Recognition of a Cas2 surface by a nanobody

A surface that mixes exposed aromatic rings, polar side chains and the backbone of β-strands poses a problem of compromise: a partner must cover the rings without leaving buried polar groups unpaired. Here that surface belongs to the CRISPR-associated endoribonuclease Cas2 from Bacteroidota, and the partner is a nanobody. All structures and binding outcomes described are computed rather than measured.

Target: MWVLVFFDLPTETSTDRKRATRFRKDLLDDGFNMFQFSIYIRFCASRANAEVHTKRVKRALPKHGKVGVMQITDKQFGMMELFHCQKEVEKETPNQQLELF

Starting nanobody: EVQLVESGGGLVQAGGSLRLSCAASGSISGIIYMGWYRQAPGKQRVVVASINRNGITDYSNSVKGRFTISRDNAKNTVYLQMNSLKPEDTAVYYCWLLKFSSPQYWGQGTQVTVSS

A model of the two together, with the target as the first chain:
């Protein structure tokens, strides 16, 4: 089983950024890792373990923002299709980093 | 590309121990999980253990207290110490890893046979 957590959190103020950082740390401390930007995953050895970690995420939710939580099977995770899509962008150095994922 | 090479499998008597190794090579930046699955004859592949990049481990109930997963980050190698082995632990053991924003990678497997 995998638990997926995906979110869109406010980051406009210093307080917002601190809250977002705290939520990410709470996920990491509970054994989640970043899979993509704002998408965290946790491997769980059983359905019961996945329910435990799902409940912990629900208790750690930030005050503001959008958060999704989903459990998927190992088979469903293995069926995931991942694409690395690139567009060449002349003279824009920051955008060239998109291919690091 | 990532290559996974398992080693340390073999034949052992019940109550014995084995240590499996899995070395990762190739494009190995950004590993977030490594672990082991096993497949017994005529059965589906099932979880054994996992370890994340922060050292947090998870075990199936059937191996808790007998098996220990660990890693050596410098060698990009994961280990499975298997103690108090039972005939029901007989399986092909598959190493796997997960990188940031990438599909899972699988080893070709190593046979473990536990005789009574």

Numbering is sequential along each chain, with no antibody scheme. Each step makes substitutions in the parent sequence, the best nanobody so far, and is compared with it.

Combining D58Y, Y59R and S101E yields a binder predicted to grip the target far less firmly than the parent sequence. In the parent, CDR2 Asp58 forms a salt bridge with target Arg42, Tyr59 grazes target Ala45, and CDR3 Ser101 hydrogen-bonds to target Gln36. Tyrosine cannot replace the charge pair, but the variant has no reliable pose, so the cause is uncertain.

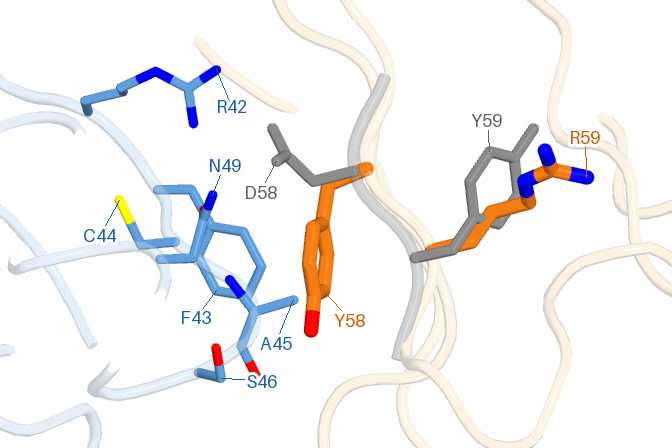
D58Y and Y59R near target Arg42, Phe43 and Ala45, with the variant laid onto the parent's pose; old side chains are gray, new ones orange and target residues blue. Only one of the repeated predictions is pictured each time, with dashes for its possible hydrogen bonds; the discussion ignores those that don't recur across predictions.

The next pair is I32V and P103N, and the result is a far looser binder by prediction. CDR1 Ile32 originally lies against target Asn33, Phe35 and Ile41, and CDR3 Pro103 against target Leu82. Shortening one and making the other polar may weaken both contacts, though no dependable pose confirms this.

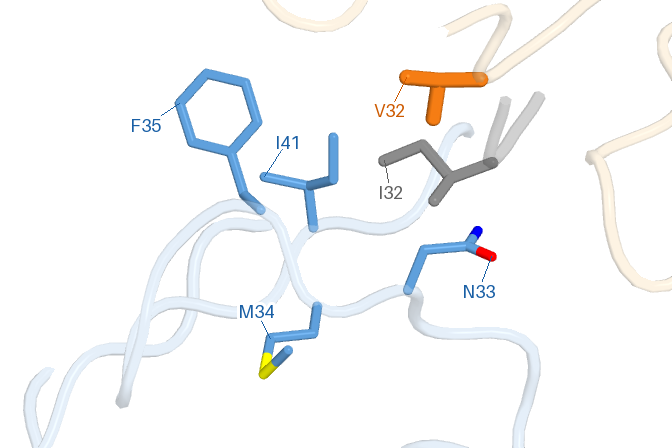
I32V beside target Asn33, Phe35 and Ile41.

If we introduce Y33L and K99V, we see much looser predicted binding. The parent's CDR1 Tyr33 rests on target Trp2, Asn33, Arg42 and Phe43 and hydrogen-bonds to the target backbone, whereas CDR3 Lys99 only brushes target Phe35. The variant cannot be placed reliably, but losing the ring is the likelier cause.

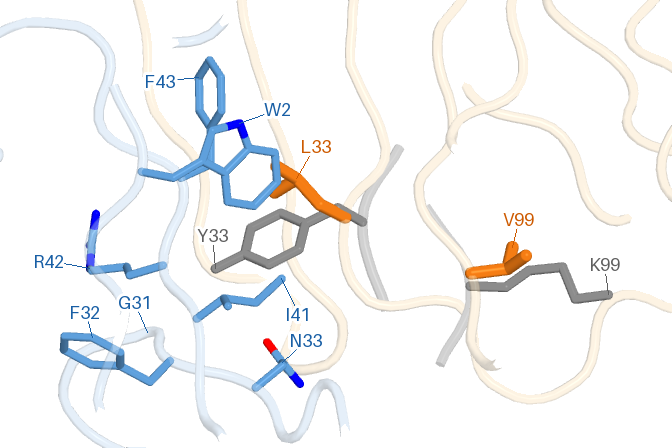
Y33L and K99V, laid onto the parent's pose, with target Trp2, Asn33 and Phe43.

For predicted binding, the set N52R, I56Q and S101Q is severely detrimental, and again no pose is trustworthy. In the parent's CDR2, Asn52 hydrogen-bonds to target Asn33 and the Gly31 backbone, while Ile56 covers that glycine. A long arginine may not fit where a short amide does.

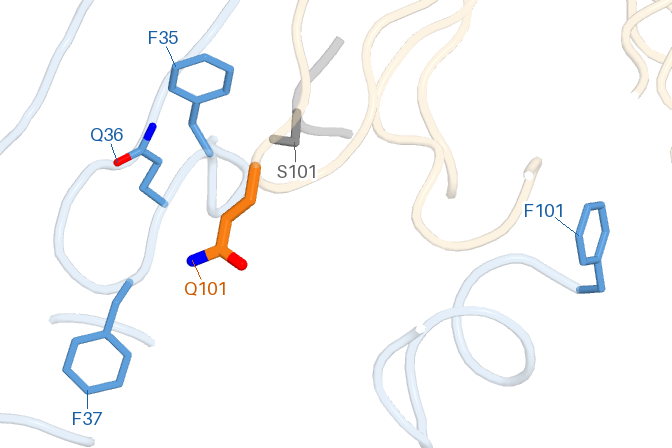
S101Q beside target Phe35, Gln36 and Phe37.

Under R53Q and Q104R, modelled binding is better. CDR2 Gln53 makes lighter contact with target Asn33 than the arginine did. In CDR3, Arg104 keeps the glutamine's contact with target Phe77 and adds a salt bridge to Asp74, a plausible but unisolated source of the gain. Both substitutions enter the parent sequence.

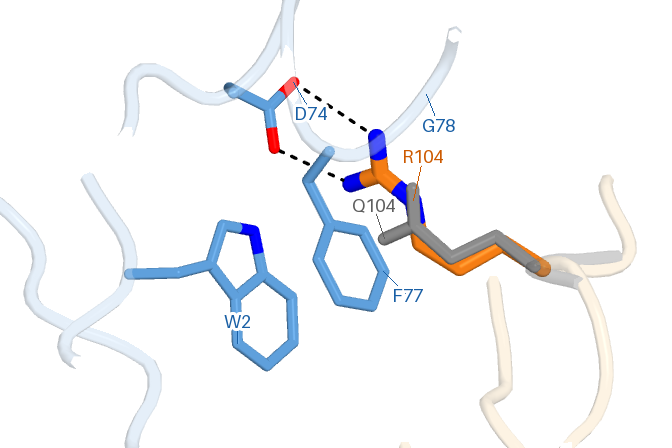
Q104R beside target Asp74 and Phe77.

Together, Y33F, S50G and S101D yield a binder expected to grip more firmly. The binder's Phe33 gives up the tyrosine's hydrogen bonds but keeps its packing and also reaches target Ile41. CDR2 Gly50 withdraws from target Phe43, while the binder's Asp58 gains contact with that ring, Cys44 and the Ala45 backbone, perhaps using the vacated room. Asp101 preserves the serine's hydrogen bonds to target Gln36 and the Phe35 backbone. All three are carried forward, with the credit undivided.

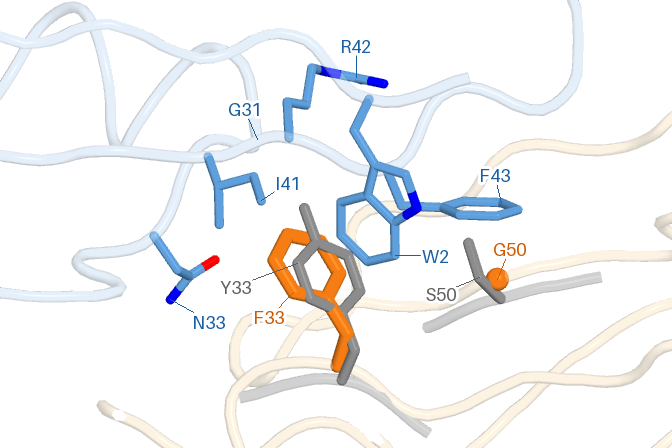
Y33F and S50G near target Trp2, Ile41 and Phe43.

With I28D and G50S, the resulting binder is predicted to be looser than the parent sequence. CDR1 position 28 has no lasting target contact in either form. Restored Ser50 and framework Tyr37 meet target Phe43 as Asp58 leaves it, an exchange that does not clearly explain the loss.

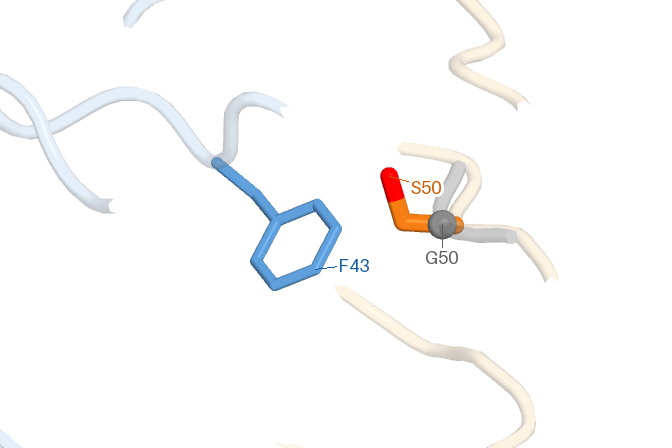
G50S beside target Phe43.

Introducing Y59M and D101P loosens computed binding. Met59, like the tyrosine, only skims the target. Pro101 loses the hydrogen bonds to target Phe35 and Gln36, and the binder's Phe100 slips off target Met34 and Phe37. Proline has no backbone NH and restricts the loop, so it probably disrupts pairing with this strand.

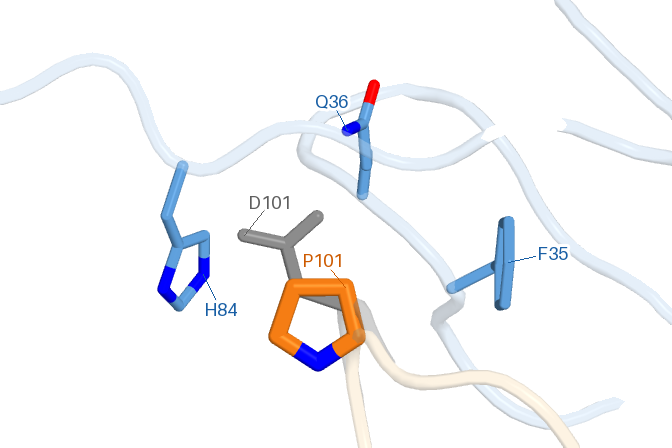
D101P near target Phe35, Gln36 and His84.

As far as predicted binding goes, F33W with R104Q is about neutral, and the parent sequence stands. The binder's Trp33 still covers target Trp2, Arg42 and Phe43 and hydrogen-bonds to Asn33. Gln104 keeps target Phe77 but loses the salt bridge. Either both changes are mild or they offset each other.

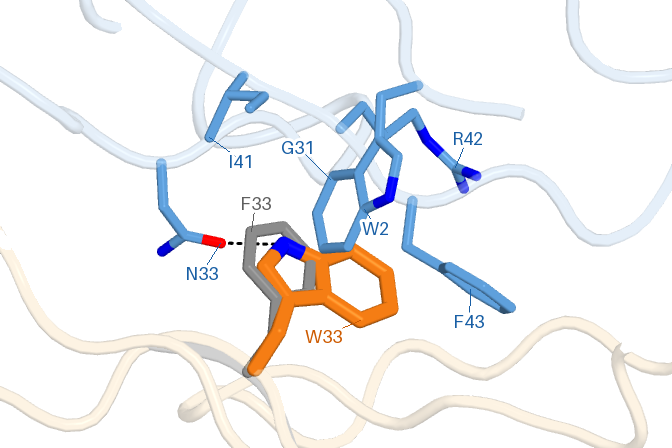
F33W among target Trp2, Asn33, Arg42 and Phe43.

Under I32K, F33Y and N52S, binding is predicted to be far worse. Lys32 loses the isoleucine's contact with target Phe35, and Ser52 loses the asparagine's hydrogen bonds to target Gly31 and Asn33. The binder's Tyr33 recovers the backbone hydrogen bonds it made at the start, so suspicion falls mainly on the other two.

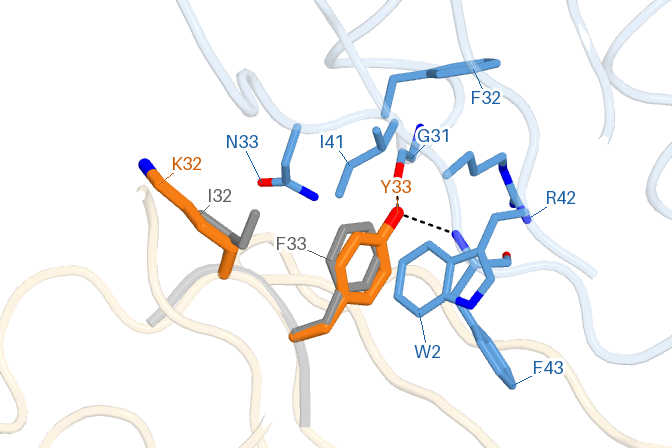
F33Y and I32K near target Gly31, Asn33, Ile41 and Phe43.

The set I32L, I56S and L98V yields a less firm predicted grip. Leu32 keeps the isoleucine's partners, and CDR3 Val98 still meets target Trp2, Phe35 and Phe77, but Ser56 scarcely reaches target Gly31. The binder's Asn52 also loses its hydrogen bond to target Asn33. Smaller side chains may fill these surfaces less well.

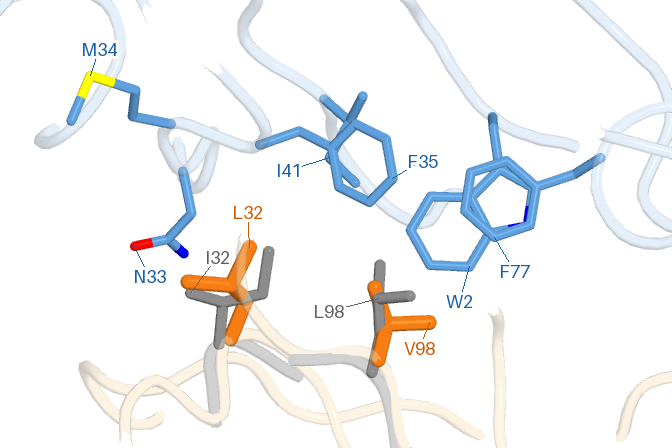
L98V and I32L near target Trp2, Phe35 and Phe77.

Next come I28D, G50S and F100R, giving a binder modelled as about as tight as the parent sequence. Asp28 stays clear of the target, and Ser50 again replaces Asp58 against target Phe43. The binder's Phe100 spans target Met34 through Phe37, whereas Arg100 keeps only Met34. The contacts do not explain why this fares better than I28D and G50S alone.

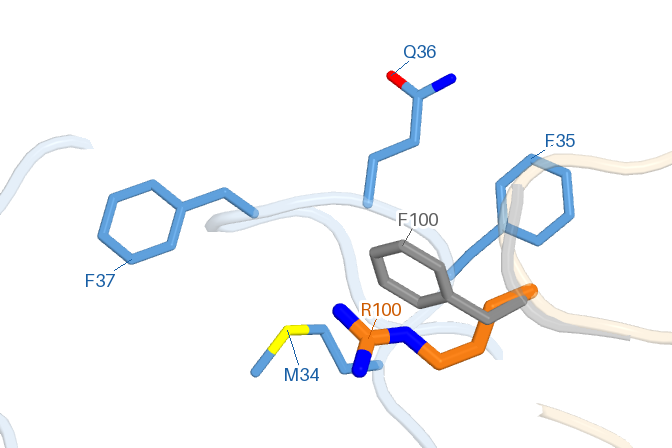
F100R beside target Met34, Phe35, Gln36 and Phe37.

If we introduce I32V, N52F and Y59K, predicted binding becomes far looser, with no credible pose. Phenylalanine cannot supply the hydrogen bonds from Asn52 to target Gly31 and Asn33, and valine trims the side chain facing target Phe35. Either may matter more than position 59, which scarcely meets the target.

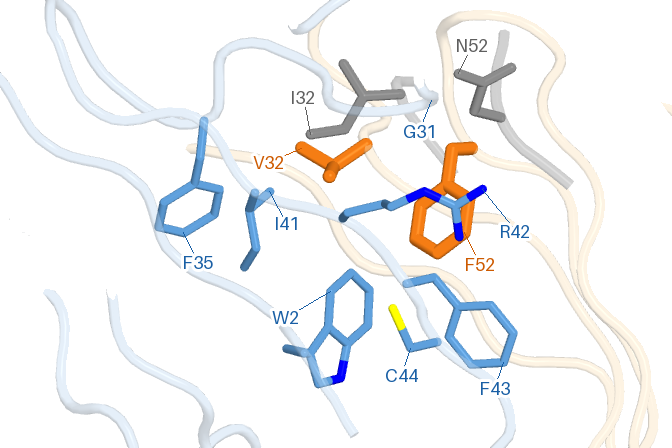
N52F and I32V, laid onto the parent's pose, near target Gly31, Phe35 and Ile41.

For computed binding, D101N, S102K and R104W together are roughly neutral. Asn101 keeps the aspartate's hydrogen bonds, suggesting that charge is dispensable there. Lys102 forms a salt bridge with target Glu92, which the serine lacked, while Trp104 trades the arginine's salt bridge for wider packing that includes target Trp2, Phe77 and Gly78. The added contacts bring no net gain, and none of these substitutions is kept.

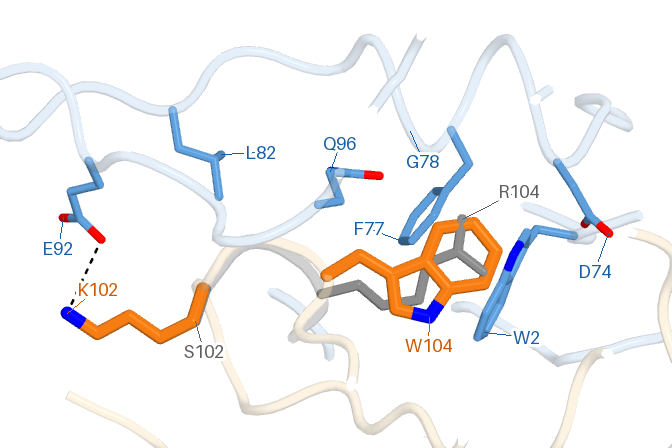
R104W and S102K near target Trp2, Asp74, Phe77 and Glu92, with the parent laid onto the new pose.

Under G50S and F100R, modelled binding is essentially unaffected. Ser50 returns to target Phe43, and Arg100 lies on target Met34 and Phe35, giving up Gln36 and Phe37. The same pair scores no differently with I28D added, which suggests that position 28 matters little in this setting.

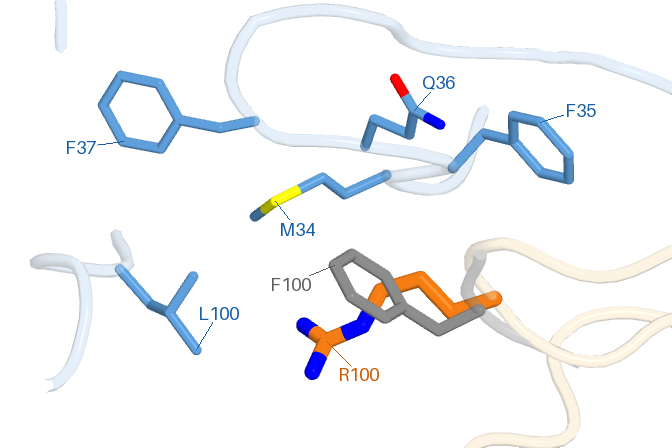
F100R near target Met34, Phe35 and Phe37.

Combining F33S, W96I and L98Y yields a binder predicted to grip far less firmly. Ser33 and CDR3 Ile96 no longer cover target Trp2 and Phe43 as the rings did. Tyr98 leaves target Phe35, reaches Phe43 and hydrogen-bonds to Asp74, and the whole pose shifts. One new ring apparently cannot replace those removed.

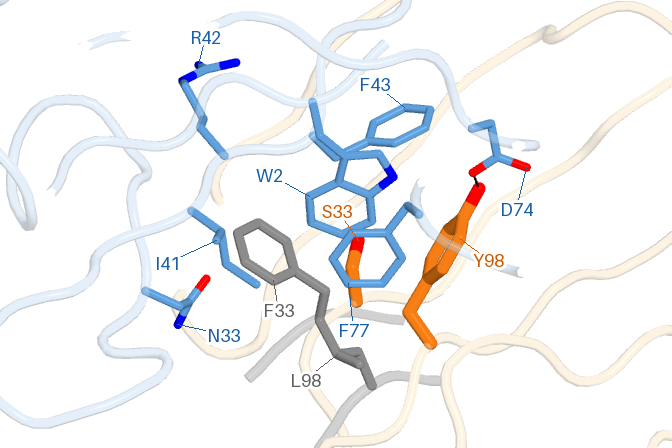
L98Y and F33S near target Trp2, Phe43, Asp74 and Phe77.

With I56H, F100I and P103M, the binder is expected to be about as tight as the parent sequence. His56 still covers target Gly31 and adds a hydrogen bond to the Asp29 backbone. Ile100 retains only target Met34 and Phe35, while Met103 reaches target Met80 and Leu82 where proline made little contact. Gains and losses may balance.

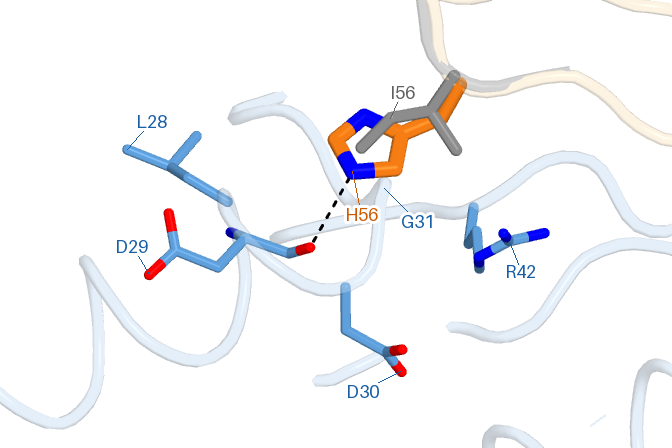
I56H beside target Asp29 and Gly31.

The best design therefore carries Y33F, S50G, R53Q, S101D and Q104R. It has a confidently modelled interface and is predicted to bind far better than the starting nanobody.

Final nanobody: EVQLVESGGGLVQAGGSLRLSCAASGSISGIIFMGWYRQAPGKQRVVVAGINQNGITDYSNSVKGRFTISRDNAKNTVYLQMNSLKPEDTAVYYCWLLKFDSPRYWGQGTQVTVSS

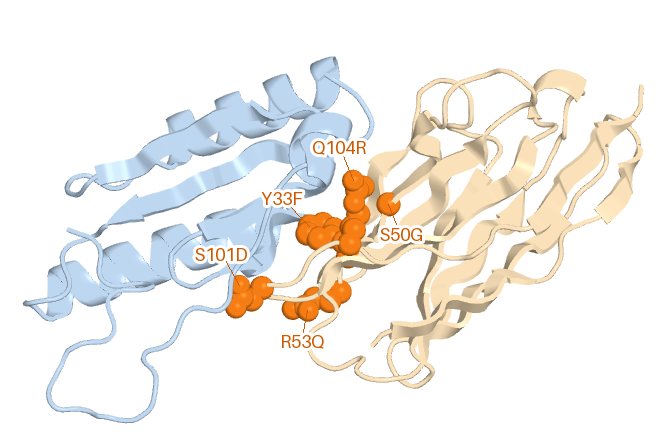
The final complex, with the target pale blue, the binder pale orange and side chains that differ from the start as orange spheres.

The predictions favor a binder that covers target Trp2 and Phe43 with rings, using an aromatic residue at 33 and Trp96, flanked by Ile32 and Leu98 against target Phe35. Around this core they favor short, well-placed polar groups: Asn52 at target Gly31 and Asn33, Asp58 at target Arg42, and aspartate or asparagine at 101 pairing with the target strand. Position 56 seems to need enough bulk to cover target Gly31. Binder positions 100 and 104 are more tolerant, although every residue modelled at 104 stays against target Phe77.

The predictions discourage removing the central rings, replacing Ile32, Asn52 or Asp58, and placing proline at 101. Because these substitutions are all tested in combination, each individual preference remains an inference.